# Fitting a minibinder to a Deinococcus DUF4365 protein

The surface this binder covers, on a DUF4365 domain-containing protein from Deinococcus, is a largely hydrophobic patch between an exposed strand edge and a helix, with aspartates at its rim. All structures and binding effects described here come from computer prediction, not laboratory measurement.

Target sequence: MPAFDVLAADEEGRTLPIQVKASNSEQWRSSADLWLELSVSKGKQRSRGFKAITHPQLIYVFISLKSNSSSNDRFFILDKTVLQKILAESYITYMEERAWVRPRNPKSFDCRLSISQIEAFEDNWKLIANRLRQVPDPAE

Starting binder, 63 residues: MRRLIRFLRRLSEEVGIAFAISAKTLEEAERKVEEILRDFPDYEVVAVVRSGDNVYAYLRRKR

At the start, the binder's first helix lays F7 against target V6, I18, V20, V61, F75 and W125, while binder R6 and R10 form salt bridges with target D73 and D123. The binder's first strand pairs with the target's edge, through backbone hydrogen bonds from binder A18 to target A9 and from binder A20 to target L7.

Each candidate carries substitutions in the running best, initially this starting binder, and is compared with it.

## 1. Positions 15 and 18

What happens with V to L at position 15, in the first helix, and A to S at position 18, in the first strand?

Prediction: A large gain is predicted, and both substitutions enter the running best. Binder V15 touches target A129, whereas the longer leucine also reaches I128, plausibly filling the space against the target helix better. Binder S18 keeps alanine's backbone bond and packing with target A9. Binder R3 gains a hydrogen bond to the backbone of target V20. Neither substitution can be credited alone.

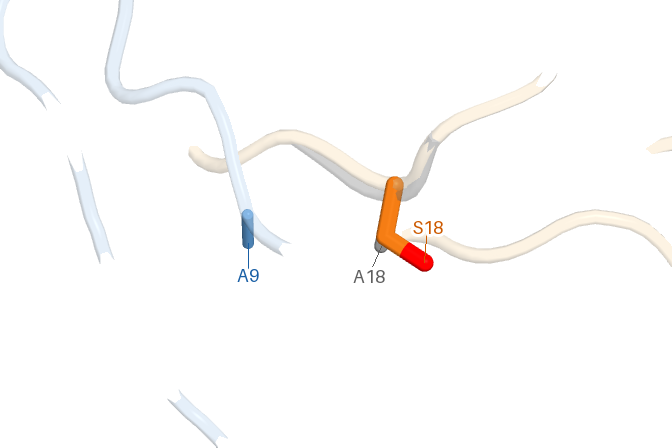
A to S at position 18 beside target A9, with the old side chain gray, the new one orange and target residues blue. The close-ups each come from a single predicted structure, whose polar contacts are dashed; the text counts only contacts that most of the models share.

## 2. Positions 22 and 45

What follows from S to P at position 22, in the first strand, and V to L at position 45, in the second?

Prediction: The pair brings a large predicted gain and is carried forward. Binder S22 lies against target F4, while proline also meets P2 and D5, and binder F19 and I21 now settle onto target V6. Proline's rigid ring may steady this stretch of strand. Neither residue at binder position 45 has a lasting target contact, but an effect through the fold remains possible.

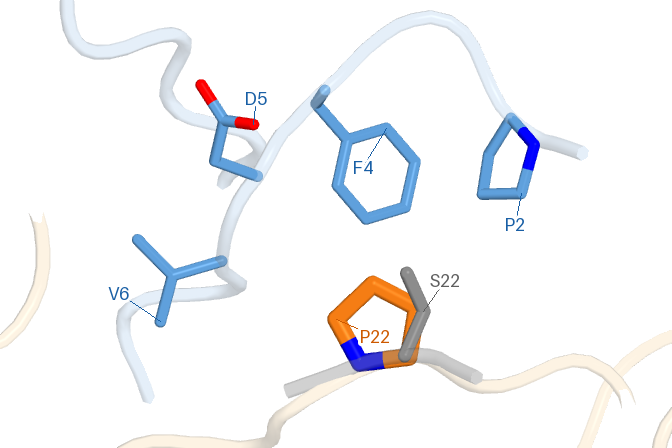
S to P at position 22, with target P2, F4, D5 and V6.

## 3. Positions 4 and 17

How does the binder fare with L to R at position 4, in the first helix, and I to V at position 17, in the loop after it?

Prediction: It suffers a large predicted loss, so the running best stands. Binder position 4 trades hydrophobic contact with target V6 for a salt bridge to D5, and binder F19 and I21 also leave V6. Binder V17, like isoleucine, only grazes target A8, A9 and L132. The disruption around target V6 is the likelier cause.

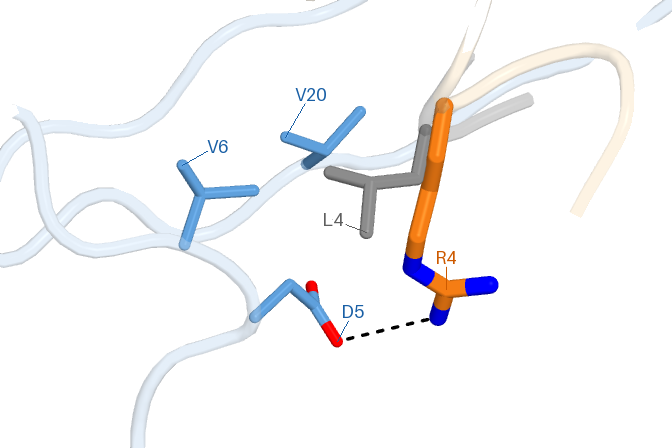
L to R at position 4, with target D5, V6 and V20.

## 4. Positions 17 and 18

What about I to K at position 17 together with S to T at position 18?

Prediction: A large loss is predicted, and neither is kept. Binder K17 brushes target A9 and D10 without forming a salt bridge, giving up isoleucine's faint contact with A8 and L132. Binder T18 preserves serine's contacts with target A9, while binder L11 loses target I128. These small shifts do not readily explain so large an effect.

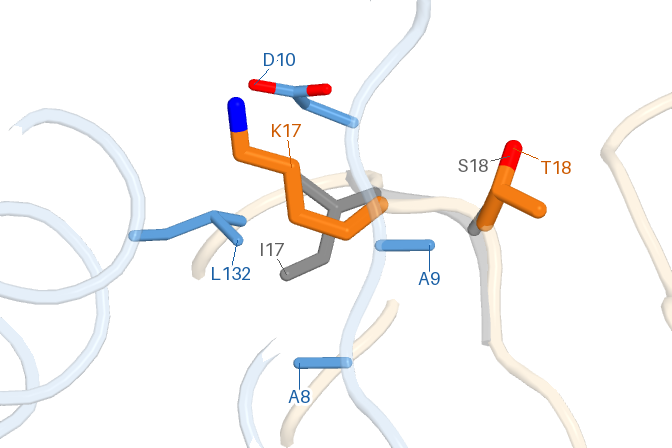
S to T at position 18 and I to K at position 17, with target A8, A9, D10 and L132.

## 5. Position 19

What does F to L at position 19, in the first strand, do?

Prediction: The result is a large predicted loss, and phenylalanine stays. Binder F19 rests on target V6, but with leucine the complex cannot be placed reliably, so its contacts are unknown. The larger ring may support both the interface and the binder's own core.

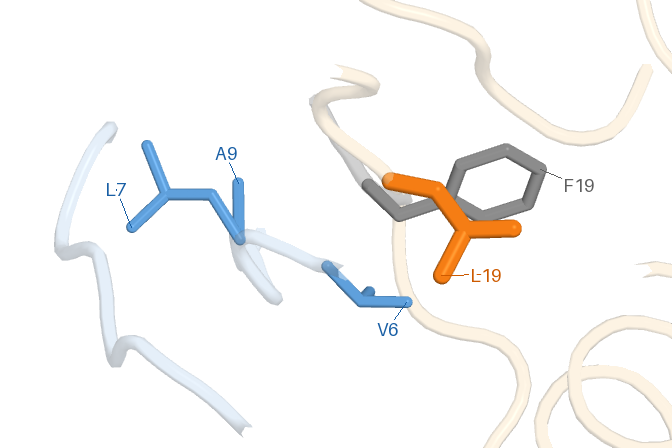
F to L at position 19, with target V6, L7 and A9.

## 6. Positions 10 and 15

How do R to Y at position 10 and L to V at position 15 affect the first helix's fit?

Prediction: Together they give a large predicted loss and are dropped. No dependable binding arrangement emerges. In the running best, binder R10 lies on target F75 and W125 and pairs with D123, a charge pairing tyrosine cannot supply. Valine at binder position 15 also has less reach toward target I128. Either could contribute.

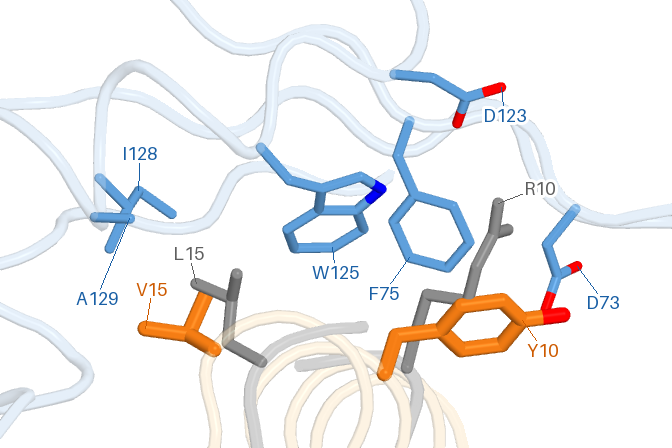
R to Y at position 10 and L to V at position 15, with target F75, D123, W125, I128 and A129.

## 7. Positions 10 and 20

What comes of R to P at position 10, within the helix, and A to Y at position 20, on the paired strand?

Prediction: This candidate is set aside with a large predicted loss. Binder P10 still touches target F75 and W125, but the bridge to D123 is gone, and proline tends to distort helices. Binder Y20 keeps its backbone bond to target L7 and extends to A9 and T15. Meanwhile, binder S18 stops packing against target A9, and binder L15 leaves A129. Helix strain and crowding are both plausible.

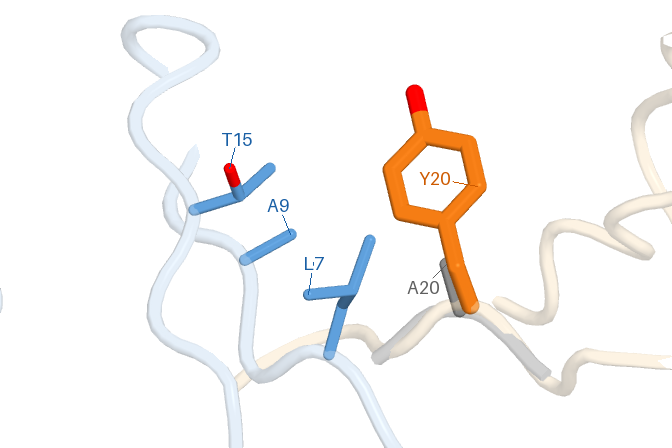
A to Y at position 20, with target L7, A9 and T15.

## 8. Position 4

What does L to R at position 4 do by itself?

Prediction: Again there is a large predicted loss, and leucine remains. The arginine bridges to target D5, while binder positions 4, 19 and 21 all lose target V6. This substitution is therefore enough to produce a loss like that of candidate 3. An exposed salt bridge apparently cannot repay the lost hydrophobic packing.

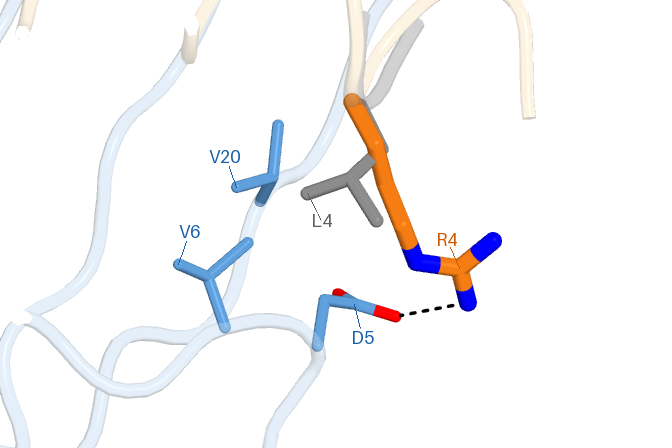
L to R at position 4 as a single substitution, with target D5, V6 and V20.

## 9. Position 11

What is the effect of L to W at position 11, in the first helix?

Prediction: A large predicted loss leaves the running best unchanged. Binder L11 contacts target W125 and I128, whereas tryptophan keeps I128 but leaves W125 for A8 and I18. Binder F7 loses target I128, and binder L15 shifts from target A129 to W125. The bulky ring seems to displace its neighbours, and a new salt bridge between binder R63 and target E11 does not compensate.

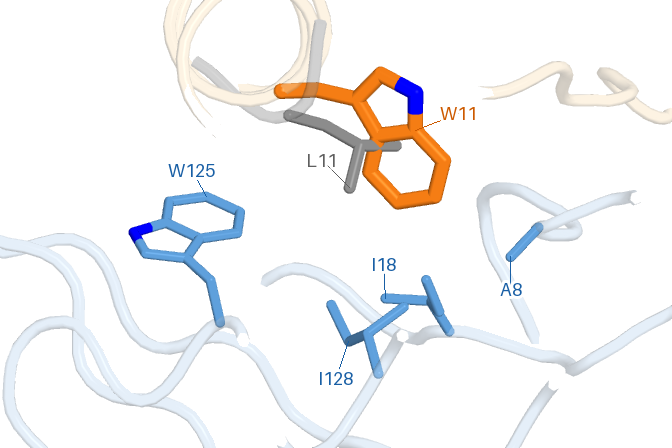
L to W at position 11, with target A8, I18, W125 and I128.

## 10. Positions 19 and 23

What if F to L at position 19 comes with A to F at position 23, further along the strand?

Prediction: The combination shows a large predicted loss and is not retained. Binder L19 does touch target V6 here, as does binder P22, but binder I21 no longer does. Neither alanine nor phenylalanine at binder position 23 holds a target contact. Adding a ring there evidently does not make up for removing the one at position 19.

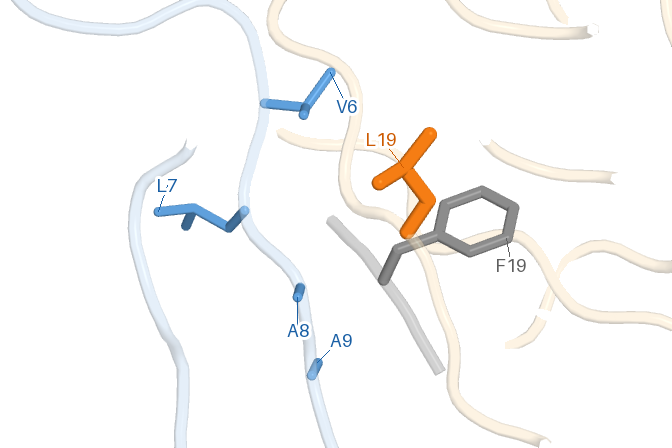
F to L at position 19, with target V6, L7, A8 and A9.

## 11. Positions 17 and 24

How does the binder respond to I to L at position 17 and K to F at position 24, both in loops?

Prediction: Predicted binding is essentially unchanged, and the running best stays. Binder L17 makes firmer contact than isoleucine, reaching target A9, D10 and L132, while binder F24 touches target M1 just as lysine does. Binder L15 moves from target A129 to W125. Extra packing at the margin need not improve the whole.

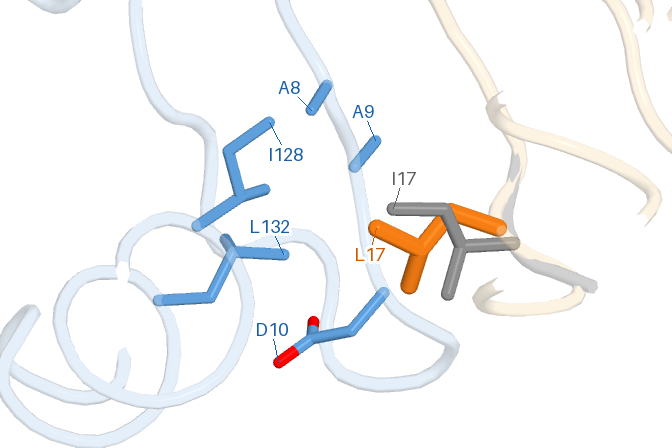
I to L at position 17, with target A8, A9, D10, I128 and L132.

## 12. Position 30

What follows from E to L at position 30, in the second helix?

Prediction: There is no appreciable predicted change, so glutamate stays. Neither side chain has a persistent contact with the target, and the position appears to tolerate both a charged and a hydrophobic residue.

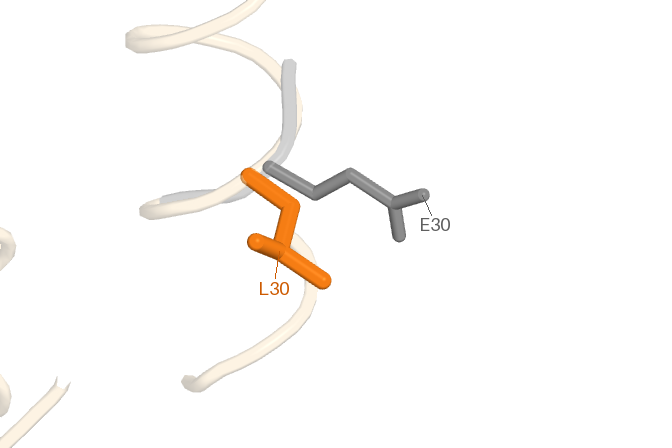
E to L at position 30, with no target residue near enough to draw.

## 13. Positions 22 and 23

What happens with P to E at position 22 and A to V at position 23?

Prediction: The predicted loss is large, and both are discarded. Binder E22 keeps target F4 but gives up proline's contacts with P2 and D5, and binder I21 loses target V6. Glutamate is more flexible and may be repelled by target D5. Binder V23, like alanine, stays clear of the target, though an indirect effect cannot be excluded.

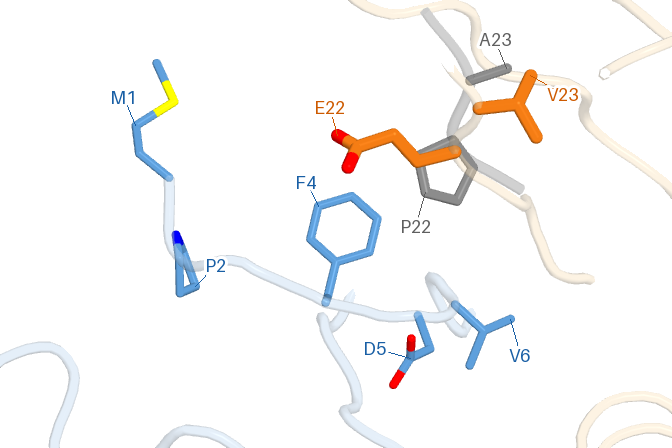
P to E at position 22 and A to V at position 23, with target M1, P2, F4, D5 and V6.

## 14. Position 40

What does F to L at position 40, in a binder loop, do?

Prediction: It yields a predicted gain and becomes the running best. Neither residue makes steady contact with the target, and the only change at the interface is that binder L11 loses target I128. The contacts do not explain the gain, which may arise within the binder's fold.

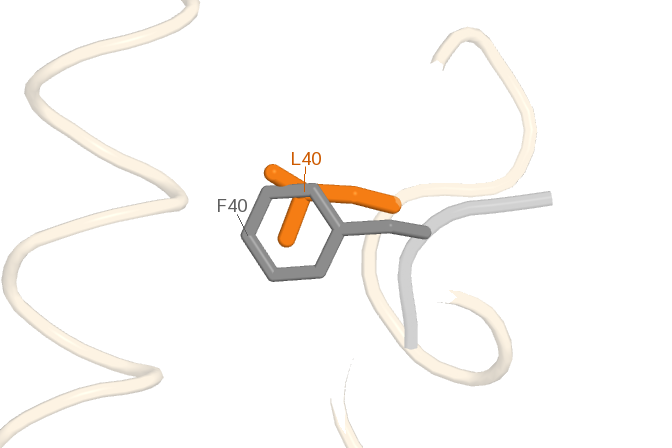
F to L at position 40, with no target residue close enough to show.

## 15. Position 4

How does V fare in the helix, with L to V at position 4?

Prediction: Predicted binding holds about level, and leucine is kept. Binder position 4 moves from target V6 to D5, but binder L8 takes up contact with V6, and binder F19 and I21 stay on it. Binder R6 loses its packing against target D73. The contrast with arginine suggests that keeping target V6 covered matters more than whether position 4 does the covering.

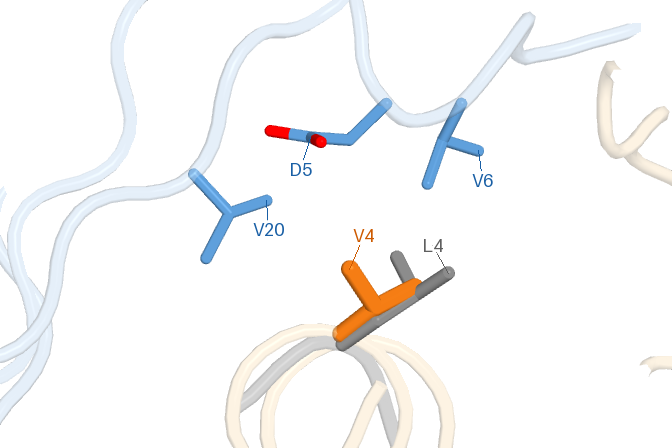
L to V at position 4, with target D5, V6 and V20.

## 16. Positions 7 and 15

What results from F to L at position 7 and L to R at position 15, both in the first helix?

Prediction: A loss is predicted, and neither is adopted. Binder L7 retains target V20, V61 and W125 but lacks the ring's reach to V6, I18 and I128. Binder R15 abandons target I128 and A129. The salt bridges from binder R3 to target D5 and from binder R10 to target D123 also disappear, though binder G16 gains a backbone bond to target E11. Both substitutions thin the hydrophobic contact, so their shares are unclear.

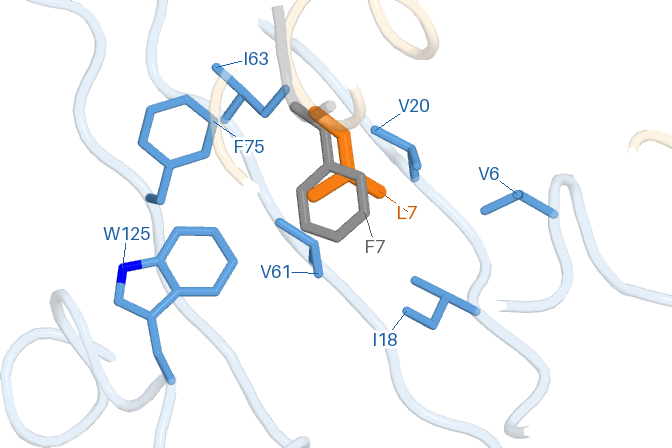
F to L at position 7, with target V6, I18, V20, V61 and W125.

## What this target wants from a binder

The overall best is candidate 14, a large predicted gain over the start with a confidently modelled interface. It carries V to L at position 15, A to S at position 18, S to P at position 22, F to L at position 40 and V to L at position 45.

Final binder: MRRLIRFLRRLSEELGISFAIPAKTLEEAERKVEEILRDLPDYELVAVVRSGDNVYAYLRRKR

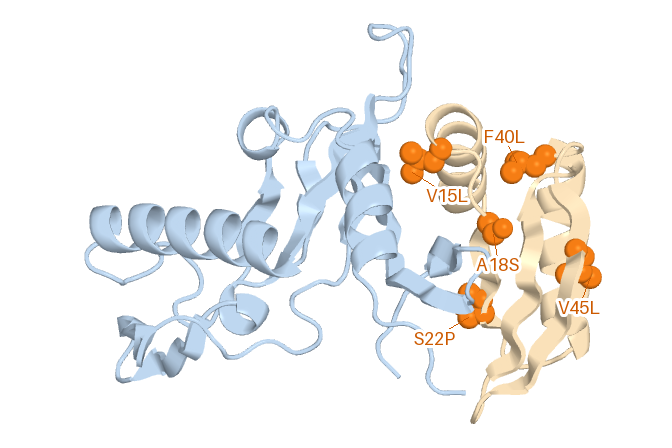
The whole final complex, with the target pale blue, the binder pale orange and the side chains that differ from the start as orange spheres.

The predictions favor a helix that fills the hydrophobic patch, with aromatic F7 at its centre, L11 against target W125, and L15 against target I128 and A129. At the rim, binder R3, R6 and R10 pair with target D5, D73 and D123.

Along the strand edge, they favor small residues at binder positions 18 and 20, whose backbones bond to target A9 and L7, and proline at position 22 beside target F4 and D5. Target V6 is best kept covered by binder F19 and I21, with leucine or valine nearby at position 4. Away from the interface, leucine is favored over phenylalanine at binder position 40.

The clearest things to avoid, each a large predicted loss by itself, are arginine at binder position 4, tryptophan at 11 and leucine at 19. Replacing binder F7, R10, L15, A20 or P22 also accompanies predicted losses, though only in paired substitutions that leave the individual effects uncertain.